Scientist: The target is the NADH-ubiquinone oxidoreductase 51kDa subunit FMN-binding domain-containing protein from Nocardia camponoti.

Target sequence: MITVNVPRESAVADYLRQGGQRGLRRAFELGATRVRAEVELSGLRGHAGTGLPASIIWQTVASSSASDKYICGNADAGSATSVADHGVLERDPFRLLEGMVIAGYAVGAHVGYLYLCAEQPRAAAVISDAIGIARDEGWLGDDILESGFDFDVQLRVGGGAHICRETPTETADFVPSPQAITELFGHPTVVDDIPTLLSVPTVLAVGGSAFARVGRAAAQ

Starting minibinder: MSEEGFDPEEVREDFIEFIEDLYKNGLITEEQKEKAIEIIKNASPEVLRRLAELFVYDPALFFFLLNYPDLFEAFVKSLGEEEER

Computed backbone of the complex, before any changes:
């Protein structure tokens, strides 16, 4: 009897009970173009609602003919915001991973990078464990949920402060351009904040119009 | 401008419908749905405005709170206390 994985089994069961992977399964049924359309209908935007609509960022990367594209989630802002993001990541790591897979599918990316703050080792440990569990469950890696889509996530600790600044400083990893696609390692990359990525599975599960109804009423 | 366009009863209804959609799609439990709807039904117009602003600026935090009804209730109560100030 080898049952020391009861906490792991409980975490997977809990996520599935709360509708985990329903958004991703819906995304595979819709196809990438319709996923981007749902995100557009949702009105979802990052940067505490002040950023560009996520749909514009995703469409720009999707339209690129580059063979390699990435998804980037950045929780290493070096600020109080980063601390709050890590707290949510510790409570709902699988939803973040699901959101990254959906974004990757929508734009044709197969690798995601998640930048975490070095000052938050608990969040890094939780996310690293969640990535391993997701791979074992077929939620990351090859042929995700028997869809034929491949996607995986690599964890980066530190270095993300350059990505989340209002005016990103050019680094070896990123080359900012006011009229061009953000690039990571020279490849077109969707860079989303953590709250945006965490919302994506819900948008797909309920539909963009349902999500937007509350957002439009709030903006009036 | 947003004050003139803000209809708190329409916003209340929109939130309730959205919470029902979350339940129908298996994203929250019946208990979570019932508690969230009760909170929305009793929210003041200014609290509803603040919740709507939260949804626009940080929808992930809104969804997180729905999974933890006691935290959601405390958060909404804190918004009402700010009204008094």

Every structure and binding effect discussed here is computed, not measured.

What does V11I+F18M+N67L do to the binder?

Colleague: Predicted binding is far weaker. In the binder's first helix, Val11 rests on target Ala217 and Phe18 on target Ala210, Phe211 and Val214. The variant cannot be placed reliably, so blaming the lost ring is only a guess. The starting design remains the running best.

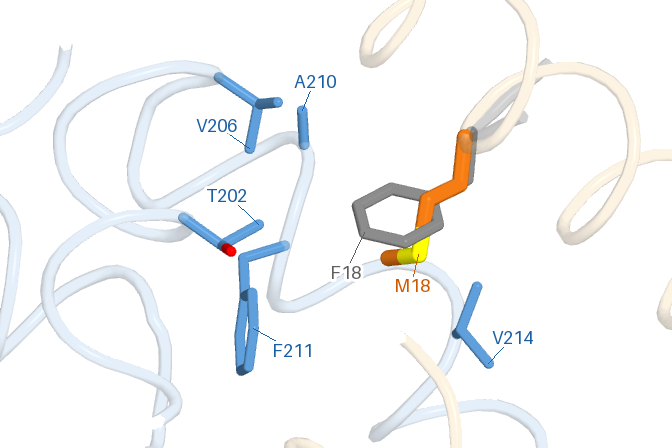
F18M near target Ala210, Phe211 and Val214, with the old side chain gray, the new one orange and target residues blue. Here and below, any dashes link polar atoms that lie close in one sampled model; the text goes by what most predictions agree on, which may be fewer bonds.

Scientist: What about Y57A+A60G, in helices 3 and 4?

Colleague: It is predicted to be beneficial and becomes the running best. Both smaller residues only graze the target, while binder Pro59 shifts from target Phe211 to Pro195. Less bulk may let this corner settle differently.

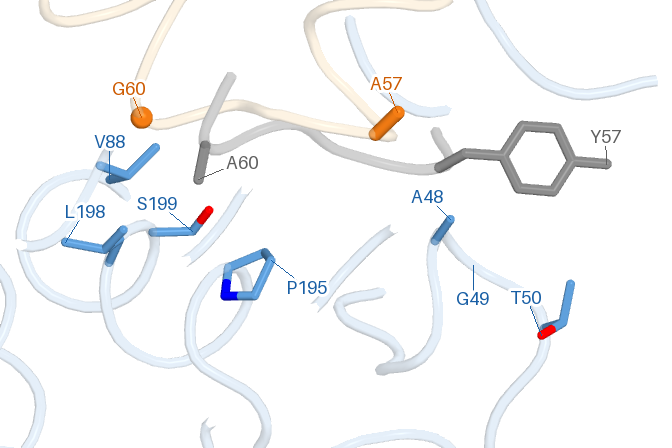
Y57A and A60G near target Ala48, Pro195 and Leu198.

Scientist: And V56L+P59S+F63L on top of that?

Colleague: Predicted binding is weaker, so it is dropped. Leu56 keeps target Ala218, Ser59 hydrogen-bonds to target Ser199, and Leu63 trades target Arg95 for Ser199. Losing proline's rigidity at the start of helix 4 might outweigh the new bond.

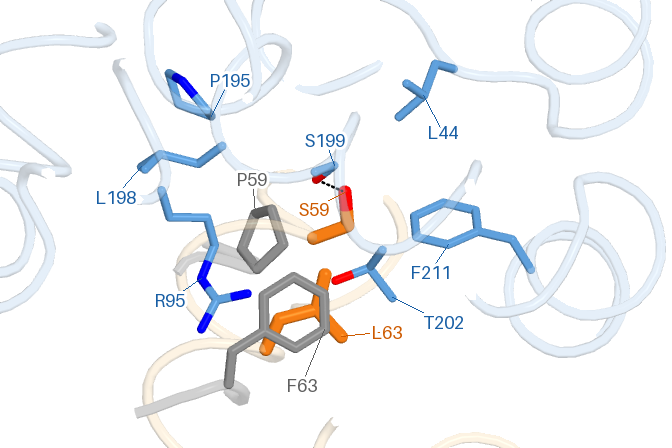
P59S and F63L near target Pro195, Ser199 and Thr202.

Scientist: How does M1I+V56L+Y68F fare?

Colleague: It is predicted to be very harmful. Ile1 just brushes target Gln220, and Leu56 still meets target Ala218. Binder loop position 68 gives up target Ile2 for a faint touch on Gln18. These modest changes don't explain so large a loss.

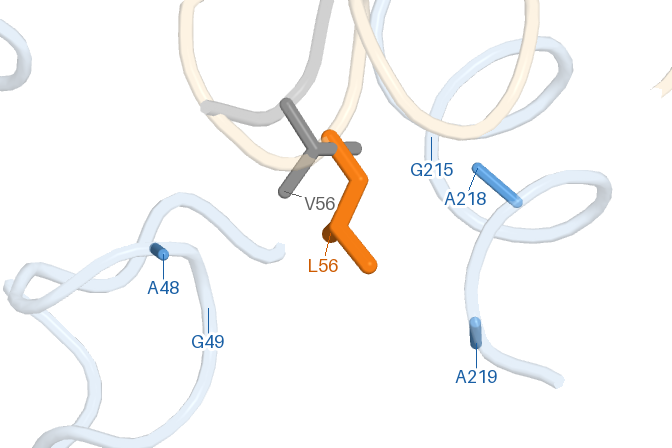
V56L beside target Gly215 and Ala218.

Scientist: What happens with D14A+D21A+N67S?

Colleague: This step is predicted to be deleterious. Both helix 1 aspartates meet target Arg213, Asp21 through a salt bridge that alanine cannot form. Ser67 also loosens the contact with target Gln18, so either loss could contribute.

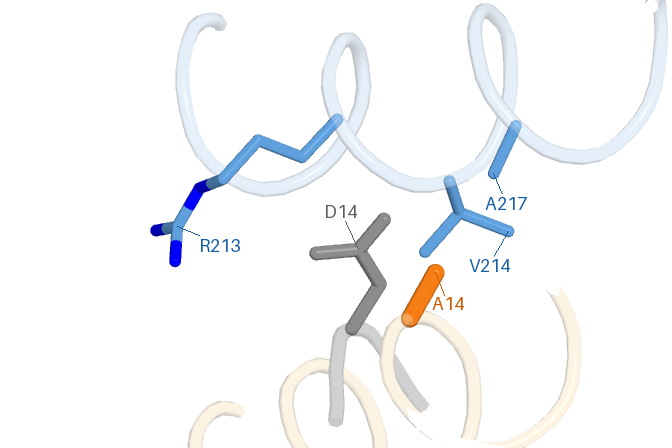
D14A beside target Arg213 and Val214.

Scientist: And I16L+F63L+L71D?

Colleague: Predicted binding is stronger, making this the running best. In helix 5, Asp71 forms a salt bridge with target Arg91, where leucine has no lasting contact. Leu63 sits on target Ser199 and Thr202, and binder position 16 stays off the interface. The charge pair is a plausible cause, though no replacement is isolated.

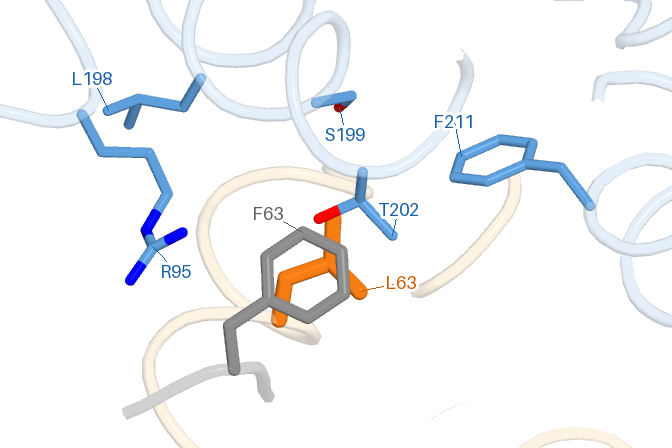
F63L near target Arg95, Ser199 and Thr202.

Scientist: From there, what does V11R+L27Y do?

Colleague: It is predicted to be strongly deleterious. Arg11 loses valine's packing on target Ala217. In the loop after helix 1, Tyr27 keeps leucine's partners, reaches target Arg95 and Pro201, and hydrogen-bonds to the backbone of target Gly23. Extra contacts evidently don't guarantee a better design.

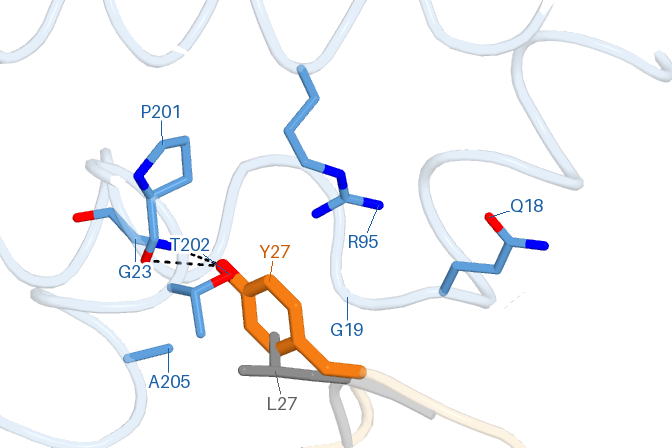
L27Y among target Gly19, Gly23, Arg95 and Pro201.

Scientist: What of D21A+V56Q+L61N?

Colleague: Predicted binding is much weaker. Ala21 gives up the salt bridge to target Arg213, Gln56 loses target Gly215, and Asn61 leaves target His86. Making those two hydrophobic side chains polar probably costs useful packing.

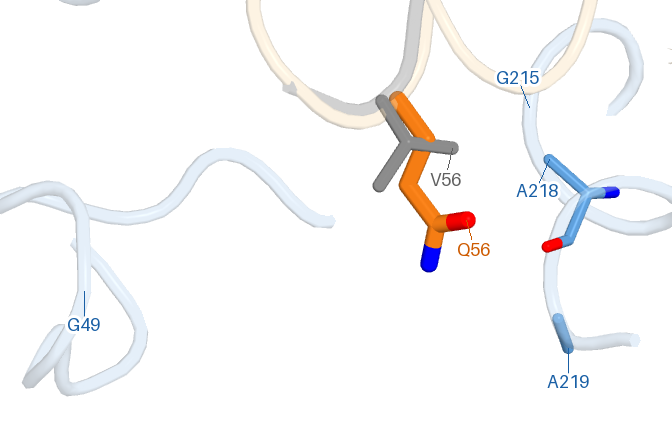
V56Q near target Gly215 and Ala218.

Scientist: And D14F+L27V+L63Y?

Colleague: The combination is predicted to be very harmful, and no dependable binding arrangement emerges. In the running best, Asp14 touches target Arg213, while Leu27 and Leu63 both meet target Thr202. Valine may be too short and tyrosine too large there, but that is speculation.

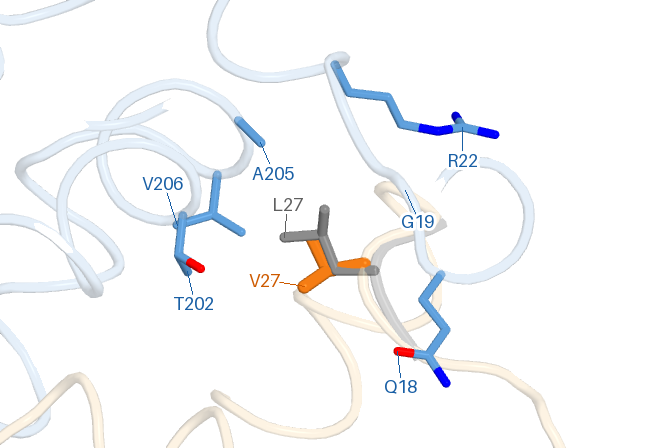
L27V, overlaid on the earlier design's pose, near target Gly19, Thr202 and Ala205.

Scientist: How about F18L+F55L, in helices 1 and 3?

Colleague: Predicted binding is far weaker, with the binder's placement uncertain. Both phenylalanines lie against target Phe211 and Val214. Leucine is hydrophobic too, which suggests that ring size or shape matters for at least one of them.

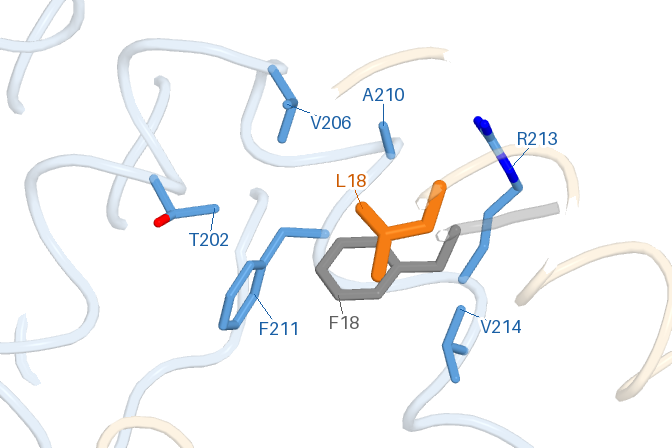
F18L beside target Phe211 and Val214.

Scientist: What does D21M+G26Y give?

Colleague: It is predicted to be harmful. Met21 exchanges the salt bridge with target Arg213 for packing on Val206 and Ala210. Tyr26 keeps glycine's backbone hydrogen bond to target Gly19 and adds Arg22, but binder Leu27 loses target Thr202. The new packing apparently doesn't repay those losses.

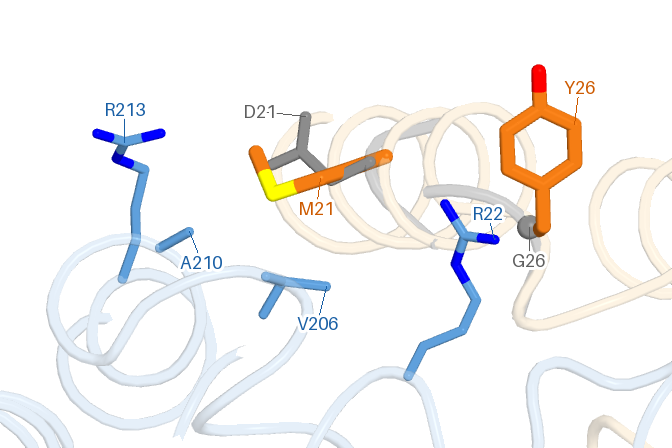
D21M and G26Y near target Arg22, Val206, Ala210 and Arg213.

Scientist: And L27F+N67H?

Colleague: Predicted binding is much weaker. Phe27 trades target Gly19 for Arg22. In helix 4, His67 stays against target Gln18 but lacks asparagine's hydrogen bond to target Arg95. Either ring may fit poorly, and their effects can't be separated.

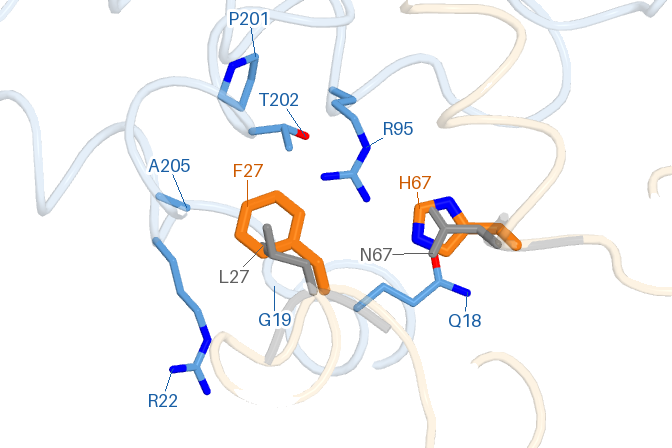
L27F and N67H near target Gln18, Gly19, Arg22 and Arg95.

Scientist: What comes of N25D+L27W+F55I?

Colleague: This step is predicted to be severely deleterious and yields no trustworthy complex. It alters Asn25, which contacts target Arg22 and Val206, greatly enlarges its loop neighbour Leu27, and removes a ring from target Phe211. Crowding at the loop is one possibility.

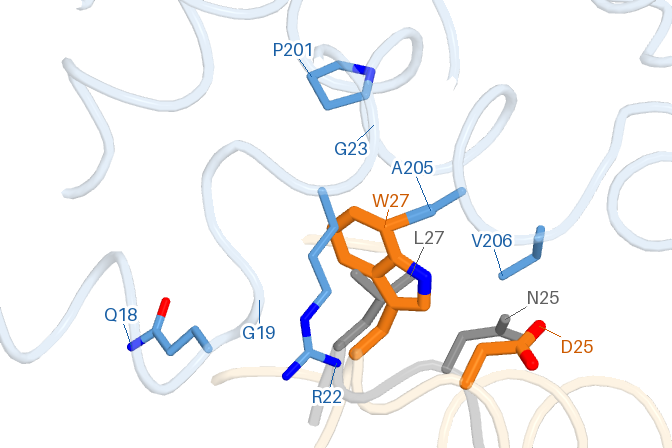
N25D and L27W near target Gly19, Arg22 and Val206.

Scientist: And A52Y+N67P?

Colleague: Predicted binding is far weaker, again without a reliable placement. Binder Ala52 lies against target Ala218, where tyrosine may not fit. Proline cannot make Asn67's hydrogen bond to target Arg95 and could also distort helix 4.

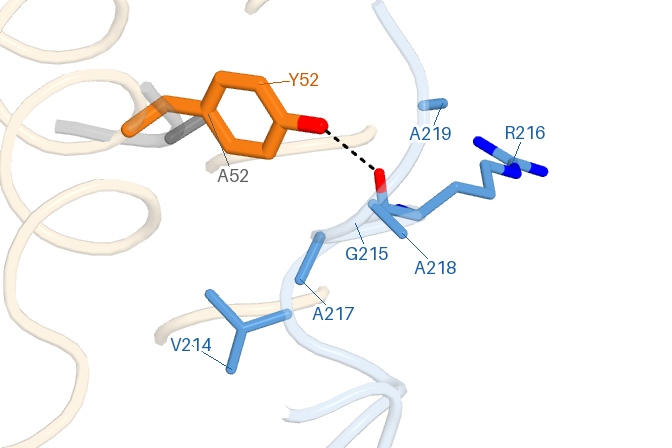
A52Y beside target Gly215, Ala217 and Ala218.

Scientist: How does F18D+L61S+L63F compare?

Colleague: It is predicted to be highly harmful, and its contacts are unresolved. Asp18 would put a charge against target Phe211 and Val214, which is usually costly on a hydrophobic surface. Ser61 would offer target His86 less to pack against, while Phe63 restores the binder's starting residue.

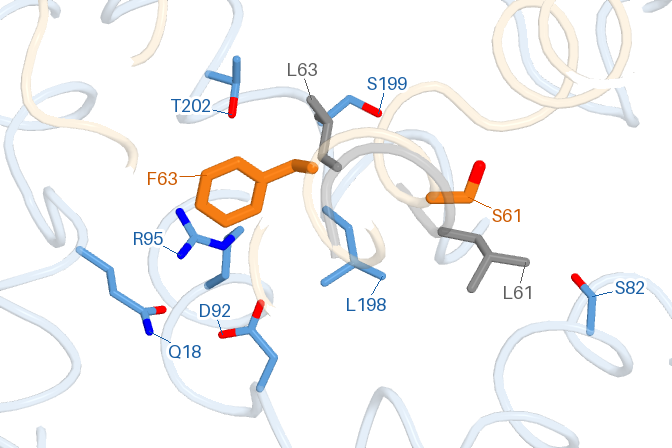
L61S and L63F, overlaid on the earlier design's pose, near target Ser82, Ser199 and Thr202.

Scientist: What about A52V+F55K+N67A?

Colleague: It is predicted to be helpful and becomes the running best. Lys55 still lies against target Phe211 and adds hydrogen bonds to the backbone of Phe211 and Val214. Lysine plausibly suits this site because its hydrocarbon stem can pack while its amine reaches carbonyl oxygens. Val52 meets target Gly215 instead of Ala218, and Ala67 only skims target Gln18, so credit can't be assigned. The gain comes despite binder Glu17 and Asp21 losing their salt bridges to target Arg213.

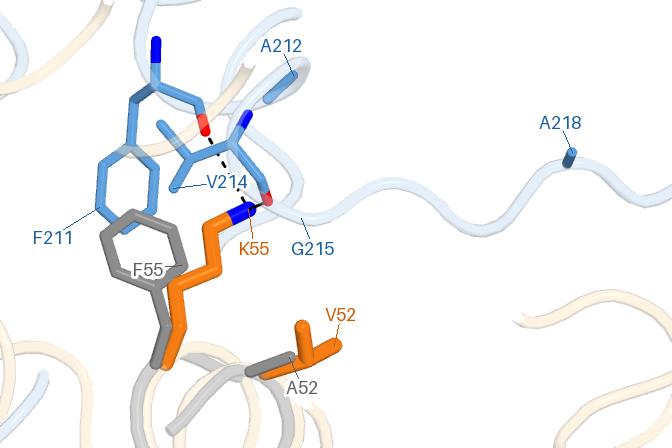
A52V and F55K near target Phe211, Val214 and Gly215.

Scientist: And L22K+D58N+L63H?

Colleague: Predicted binding is much weaker, with no credible docked structure. Binder Leu22 lightly touches target Thr202 and Val206, loop residue Asp58 hydrogen-bonds to target Ser82, and Leu63 covers target Ser199, Thr202 and Phe211. Polar replacements for the leucines may disturb that packing.

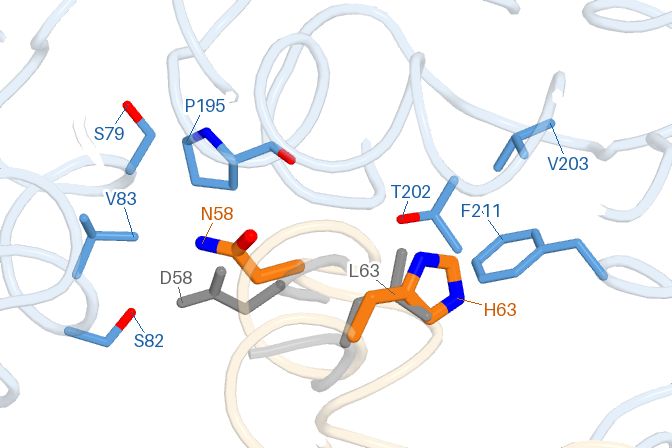
D58N and L63H, overlaid on the earlier design's pose, near target Ser82, Pro195 and Thr202.

Scientist: Which design is best overall?

Colleague: The one carrying I16L+A52V+F55K+Y57A+A60G+F63L+N67A+L71D. Its predicted binding is far stronger than the starting design's, and its interface is modelled with confidence.

Final sequence: MSEEGFDPEEVREDFLEFIEDLYKNGLITEEQKEKAIEIIKNASPEVLRRLVELKVADPGLFLFLLAYPDDFEAFVKSLGEEEER

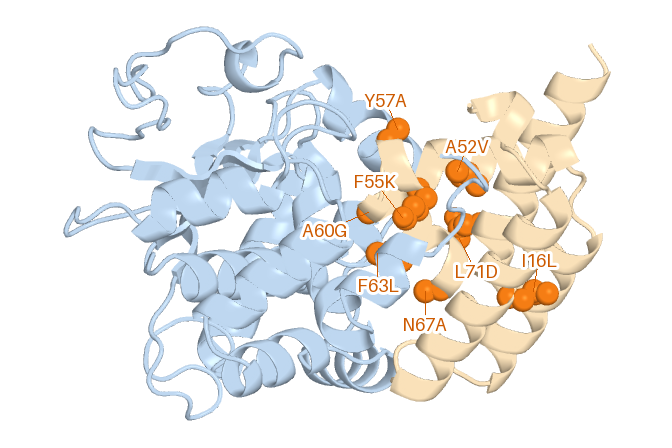
The final complex, with the target pale blue, the binder pale orange and side chains that differ from the start as orange spheres.

Scientist: So what does this target want from a binder?

Colleague: The predictions favor hydrophobic cover over target Phe211 and Val214, supplied by binder Phe15, Phe18 and Phe62, with Lys55 bonding to the backbone there. They favor leucines at binder positions 27 and 63 around target Thr202, and at 61 against target His86. Near target Pro195, they favor small residues at binder positions 57 and 60, flanking Asp58 and Pro59. An acidic side chain at binder position 71 pairs with target Arg91, whereas the salt bridges to target Arg213 appear dispensable in some settings.

The predictions disfavor designs that replace binder Phe18 or Leu27, make Leu61 polar, or combine a bulky residue at 52 with proline at 67. Since every step changes several residues, these preferences are inferred from combinations.